The target is UPF0237 protein CME06_16130, from the FCB group, or possibly one domain of it: MSHRVIITALGRNAPGIASGVTGALADVGADILDMSQTLLGDFFTMIIVADLSTATIDFGMVQEHLADRGVELGVRIVAQHEDVFRYMHRI

The starting binder is: NNKKKKKKKEKEKAKELVKRLGPKALKHFKKELRKFLKELKEEEEGGEDGKKYKKMFSKKELKELMYMIKEYLELLN

Structure prediction before any mutation:
Amino acid sequence: MSHRVIITALGRNAPGIASGVTGALADVGADILDMSQTLLGDFFTMIIVADLSTATIDFGMVQEHLADRGVELGVRIVAQHEDVFRYMHRI
Amino acid sequence: NNKKKKKKKEKEKAKELVKRLGPKALKHFKKELRKFLKELKEEEEGGEDGKKYKKMFSKKELKELMYMIKEYLELLN
């Protein structure tokens, strides 16, 4: 339950970007639960809900891997734990 | 005519994204869009060494990205 993350990929569209982003997740053994992408002109956006329970590296290293792949692809890739906002709800 | 069709399709795709996300994930997505916009704006204004986004994007591309992000945020409101 606490292994669910939201990945946001943002940048200028180019051939192979969607496969590059999903490939980066596959590299770390993440299980993609849902994804959606859109284009507004040349602006690429992608949101992925993934489960990291099968990941081969920890969350910090997943973040670093995705960021490095993002530089290669020309996109900003960030992962955030979905659970971070549950504690704000209790206040 | 073709421009109107393309823009209508892009709006429909954006609305589908909002629908699938739910309010929590949508809030995160909008936060990340604003954060990216702020980062791009700081890189454009700063003009300093070691700029990450200037290695990824030309000056013209930075301006185009900032415009597109603002337009997308308007669609999500």

Every structure here, and every gain, loss or tie, is a computed estimate rather than a measurement.

What is the call on Met68Phe, in the binder's helix 4: keep, cut, or indifferent? Indifferent; predicted binding is about flat. Met68 lies against the target's Asp42 and Phe43, while the bulkier ring meets Leu40, Gly41 and Phe43. The binder shifts, gaining contacts elsewhere but losing those of its Glu10 and Lys13, so the changes may cancel. The starting binder remains the reference, the best design so far, from which each mutant is made and against which it is judged.

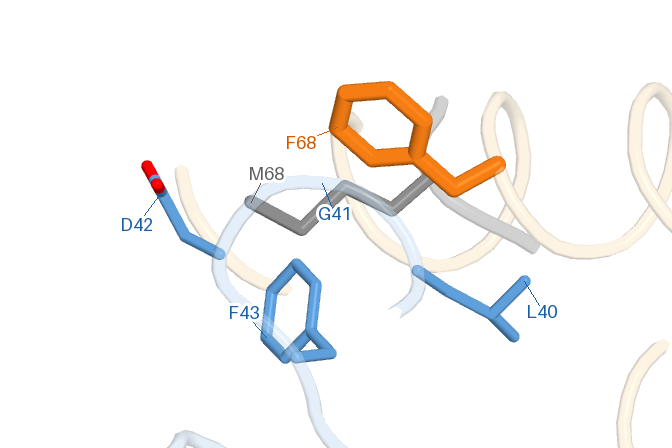
Met68Phe, with the old side chain in gray, the new one in orange, and target Leu40, Gly41, Asp42 and Phe43 in blue. These views use one predicted model apiece and draw its polar contacts as dashes; the discussion ignores those that don't recur across predictions.

Is the mutant combining His28Tyr and Phe36Leu in helix 2 with Tyr72Leu in helix 4 an upgrade? No, a predicted downgrade. In the reference, His28 hydrogen-bonds to target Gln80, Phe36 rests on target Leu10 and Arg76, and Tyr72 covers target Leu40, Phe43 and Thr45. The mutant cannot be placed reliably on the target, so no single mutation can be blamed.

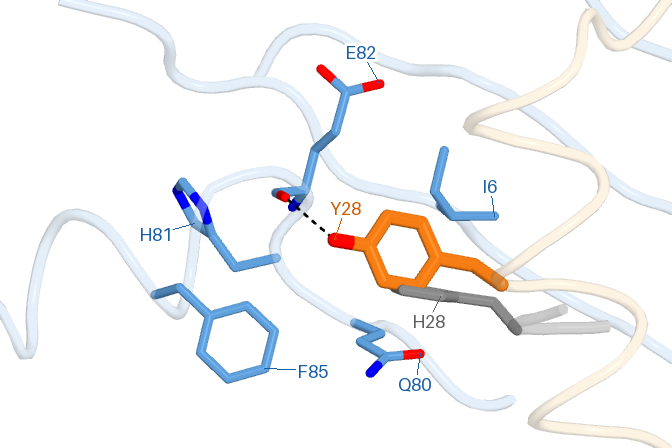
His28Tyr, with target Ile6, Gln80 and Phe85.

Does His28Ala alone damage the interface? No, binding is predicted to hold, and the reference stays. Alanine gives up the hydrogen bond to target Gln80 and the contact with Phe85. The binder resettles, bringing its Ala25 against target Ile6 and its Glu32 against target Val78, which may compensate.

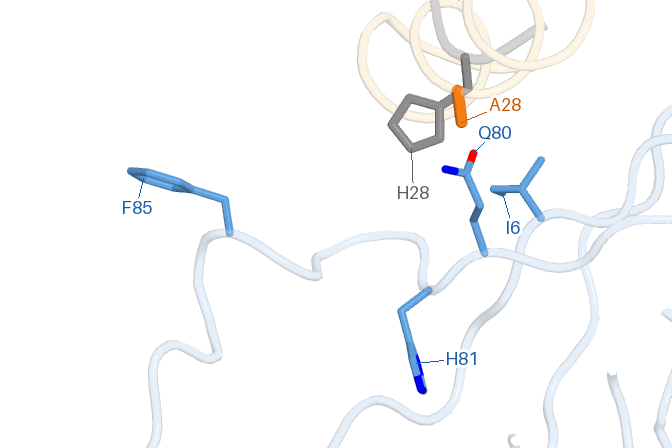
His28Ala, with target Ile6, Gln80 and Phe85.

Keep, cut, or indifferent on Phe57Leu, in the loop after helix 3? Indifferent; modelled binding is level, so the reference stands. Phenylalanine touches target Gly74, whereas leucine, in a shifted pose, reaches target Phe43. One nonpolar contact seems to stand in for another.

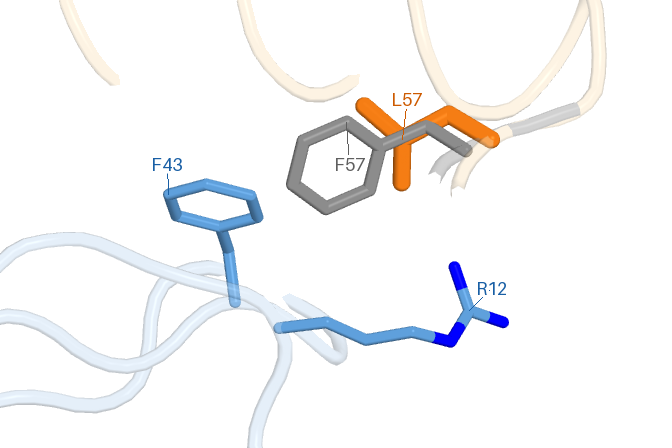
Phe57Leu, with the old binder laid onto the new pose, beside target Arg12 and Phe43.

Is Leu21Ile, in the loop between helices 1 and 2, an upgrade? No, more of a predicted sidegrade, and it is not carried forward. Both side chains sit against target Ile47. They share size and hydrophobicity, and this contact appears to tolerate the difference in branching.

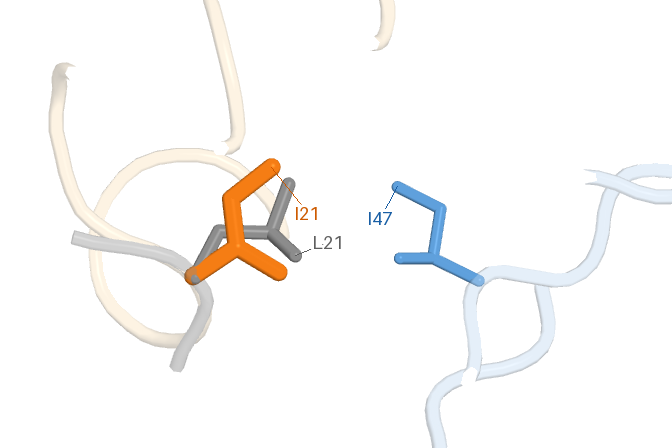
Leu21Ile beside target Ile47.

Do Ala25Gly in helix 2 and Glu61Arg and Ile69Leu in helix 4 together damage the interface? Yes, binding is expected to suffer. In the reference, Ala25 has no stable partner, Glu61 forms a salt bridge with target Arg12, and Ile69 meets target Phe43. Arginine could repel Arg12 and glycine could loosen its helix, but the mutant's placement is too uncertain to confirm either idea.

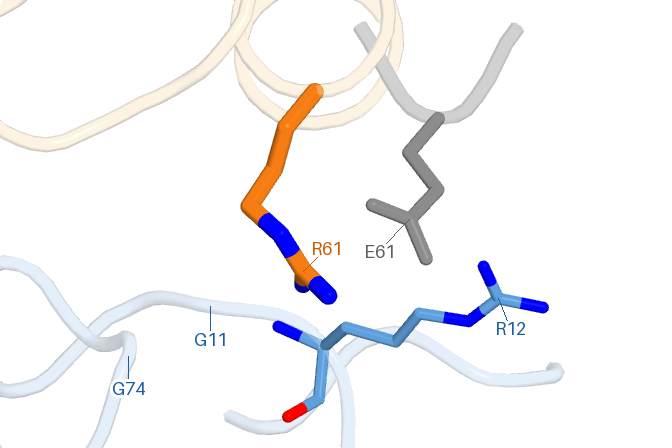
Glu61Arg, with target Gly11, Arg12 and Gly74.

What is the call on Arg20Ile, in helix 1? Cut; predicted binding worsens sharply. Arg20 only grazes target Met35 and Ser36, yet with isoleucine there, no dependable bound arrangement emerges. The position may need a long polar side chain, but such faint contacts do not explain so large a loss.

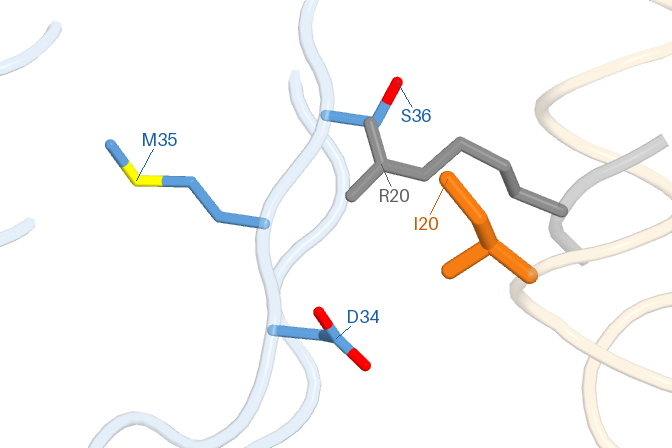
Arg20Ile, with target Asp34, Met35 and Ser36.

Is Tyr72Ile, in helix 4, an upgrade? Yes, a large predicted upgrade, and this mutant becomes the reference. Tyrosine lies across target Leu40, Phe43 and Thr45 and hydrogen-bonds to Thr45, while isoleucine retains only Leu40. The binder moves, and its Leu17 settles along a target strand, against Gln37 and Thr38, with a backbone hydrogen bond to Ser36. Removing the bulky ring plausibly permits a better overall fit, worth more than the local bond it costs.

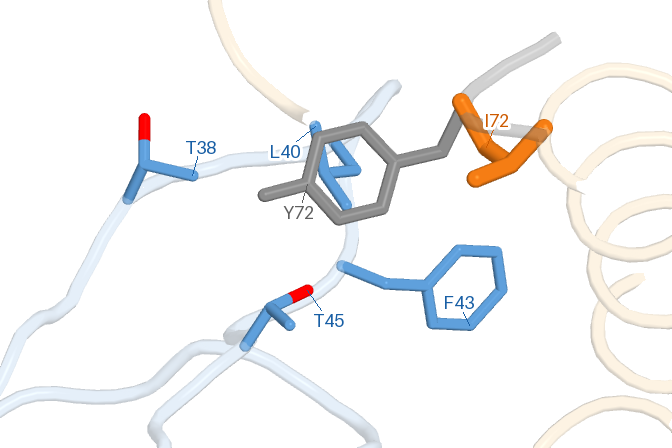
Tyr72Ile, with target Thr38, Leu40, Phe43 and Thr45.

Does combining His28Ala, Lys31Phe and Lys35Glu, all in helix 2, harm the interface? No, it is predicted to benefit binding, and all three join Ile72 in the new reference. Ala28 loses histidine's hydrogen bond to target Gln80 but keeps Ile6 and adds Phe85. Position 31 moves from target Gln80 to Phe85, pairing two aromatic rings. Glu35 only brushes target Arg76, but replaces a positive charge that sat near it. Better nonpolar packing and less repulsion may both help. The credit cannot be divided, since His28Ala was tried alone, with little effect, only in the starting binder.

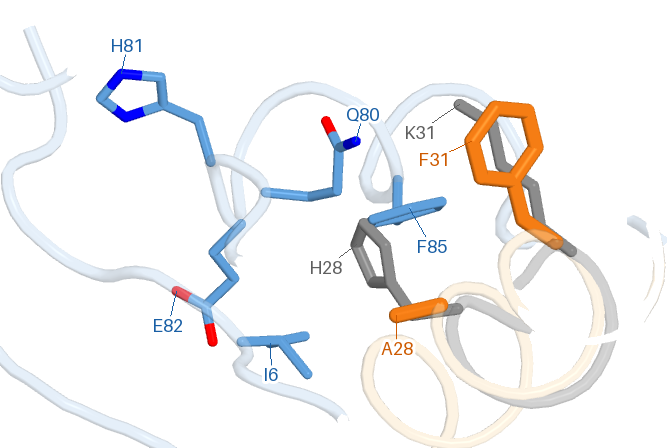
His28Ala and Lys31Phe, with target Ile6, Gln80 and Phe85.

Keep, cut, or indifferent on Ile69Leu alone, in helix 4? Indifferent; computed binding hardly moves, and the reference keeps isoleucine. Ile69 rests on target Leu10, which leucine scarcely reaches, and binder Leu65 loses its contact there too. Those contacts appear to matter little in this pose.

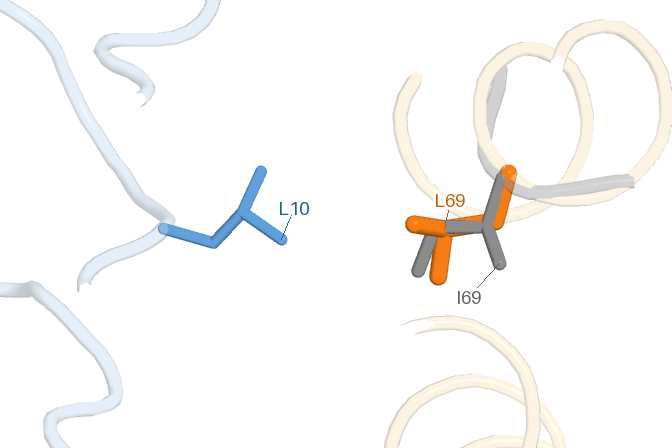
Ile69Leu beside target Leu10.

Is Glu32Arg, in helix 2, an upgrade? No, the prediction is a downgrade. Glu32 makes a salt bridge and a backbone hydrogen bond with target Arg76, and also hydrogen-bonds to target Gln80. Arginine preserves the packing against target Thr8 and Val78 but loses these polar links and puts a positive charge beside Arg76. Turning attraction into repulsion is the likely cost.

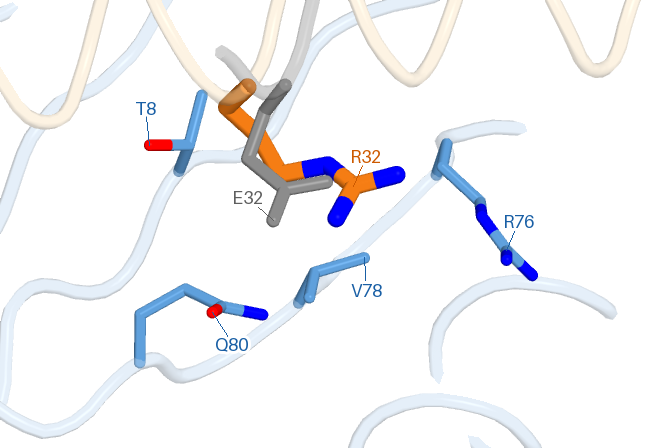
Glu32Arg, with target Thr8, Arg76, Val78 and Gln80.

Would Leu17His and Val18Ile in helix 1, with Phe29Asn in helix 2, damage the interface? Yes, predicted binding suffers. His17 keeps leucine's packing partners and hydrogen-bonds to target Ser36 and Thr45, while position 18 skims target Ile47 before and after. Asn29 still meets target Thr8 and Ile47 but loses Leu40 and Thr45. Burying polar groups means stripping away their water, a cost the hydrogen bonds may not repay, though no mutation is isolated here.

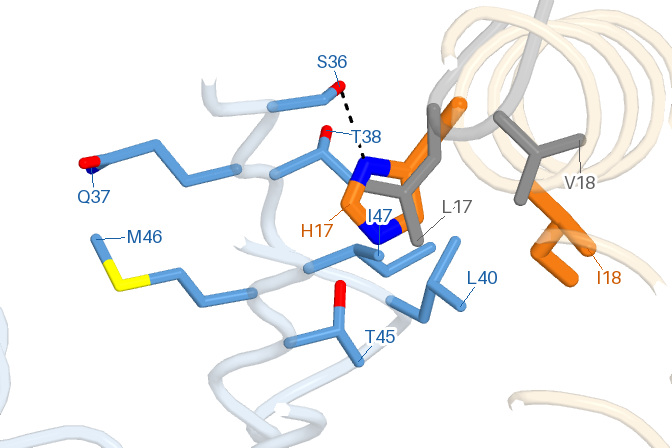
Leu17His and Val18Ile, with target Ser36, Thr38, Thr45 and Ile47.

What is the call on Leu17Gln, Leu21Glu and Glu32Leu together, spanning helix 1, the following loop and helix 2? Cut; modelled binding is far worse. Gln17 hydrogen-bonds to target Thr45 but lets go of Ser36 and Gln37. Glu21 brings a negative charge near target Asp34, where leucine used to pack, and binder Arg20 loses its salt bridge to that aspartate. Leu32 still touches target Arg76 but cannot pair with its charge. The lost salt bridges and new repulsion probably add up.

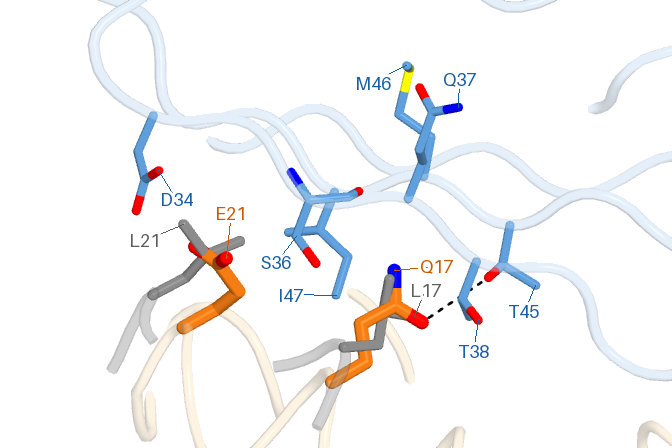
Leu17Gln and Leu21Glu, with target Asp34, Ser36, Thr38, Thr45 and Ile47.

Is Phe29Leu, in helix 2, an upgrade? Yes, a predicted upgrade, and it enters the reference. Phenylalanine spans target Thr8, Leu40, Thr45 and Ile47, while leucine touches only Ile47. Binder Leu33 now reaches target Leu10 and Phe43, and binder Arg20 hydrogen-bonds to target Thr38, although binder Leu17 loses its hold on target Ser36 and Gln37. A smaller side chain that stays hydrophobic, unlike the earlier asparagine, may let its neighbours fit better.

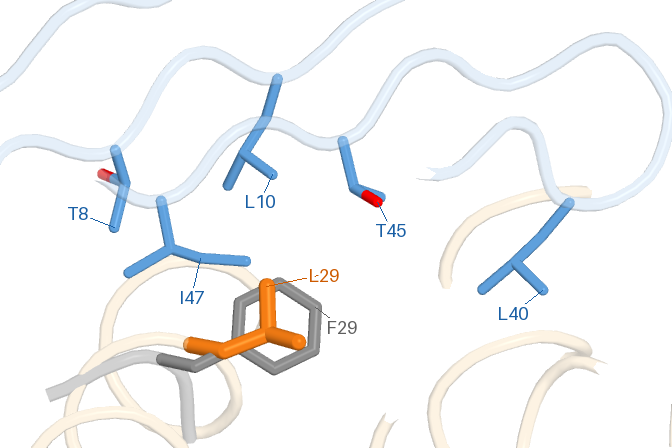
Phe29Leu, with target Thr8, Leu10, Leu40, Thr45 and Ile47.

Does Gly47Lys, in the binder's loop after helix 2, damage the interface? No, binding is expected to hold, and the reference is unchanged. Neither glycine nor lysine makes a lasting contact with the target, which probably explains why the added charge and bulk matter so little.

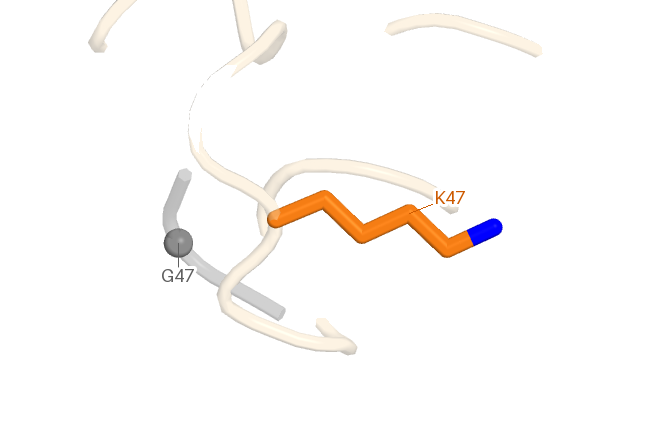
Gly47Lys, with the old binder laid onto the new pose and no target residue near enough to draw.

Keep, cut, or indifferent on Met68Phe, now made in helix 4 of the current reference? Cut; predicted binding worsens. Methionine lies against target Asp42 and Phe43, whereas the ring makes only glancing contact with Phe43. Binder Arg20 also loses its hydrogen bond to target Thr38, and gains elsewhere apparently fall short. The same mutation is neutral in the starting binder, where the ring finds target Leu40 and Gly41, so its effect seems to depend on the surrounding pose.

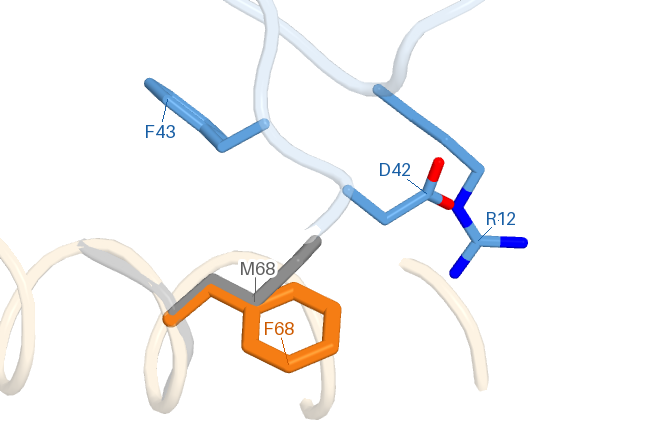
Met68Phe, with target Arg12, Asp42 and Phe43.

The best design overall carries His28Ala, Phe29Leu, Lys31Phe, Lys35Glu and Tyr72Ile, and is predicted to bind far better than the start, with a confidently modelled interface. Its sequence is: NNKKKKKKKEKEKAKELVKRLGPKALKALKFELREFLKELKEEEEGGEDGKKYKKMFSKKELKELMYMIKEILELLN

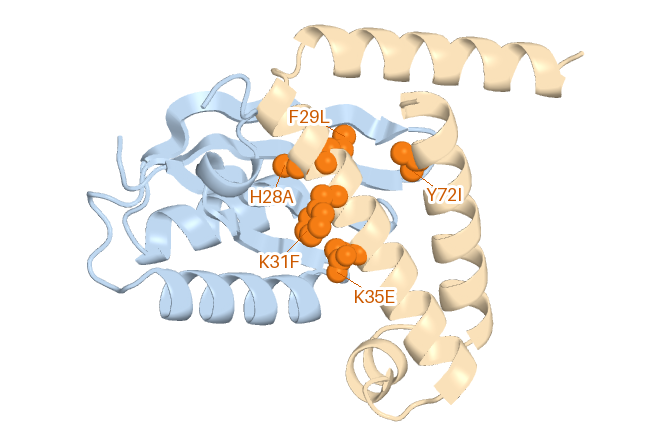
The whole final complex, with the target in pale blue, the binder in pale orange, and the side chains that differ from the start as orange spheres.

The predictions favor a binder that covers the target's strands with nonpolar side chains of suitable size. Binder Leu33, Phe36, Leu65, Met68, Ile69 and Ile72 gather around target Phe43, with Leu33 and Phe36 also covering target Leu10 and Ile72 reaching target Leu40. Binder Leu21 and Leu29 meet target Ile47, and binder Leu17 meets target Thr38. At positions 29 and 72, aliphatic side chains do better than the original rings despite touching less of the target, and at 68 flexible methionine is preferred to phenylalanine in the final pose. Beside target Phe85, a small residue at 28 and an aromatic one at 31 are favored as part of a set with Glu35.

Around this core, the predictions favor complementary charges and hydrogen bonds. Binder Glu32 and Glu39 pair with target Arg76, binder Glu64 pairs with target Arg12, and binder Arg20 hydrogen-bonds to target Ser36 and Thr38. Binder Glu10 and Lys13 bond to the target's backbone at Gly41 and Leu39. The clearest things to avoid are a positive charge at 32, isoleucine in place of Arg20, and aromatic bulk at 29, 68 or 72. Polar replacements at 17, 21 and 29 and a positive charge at 61 also look unfavorable, though that evidence comes only from mutants with several changes.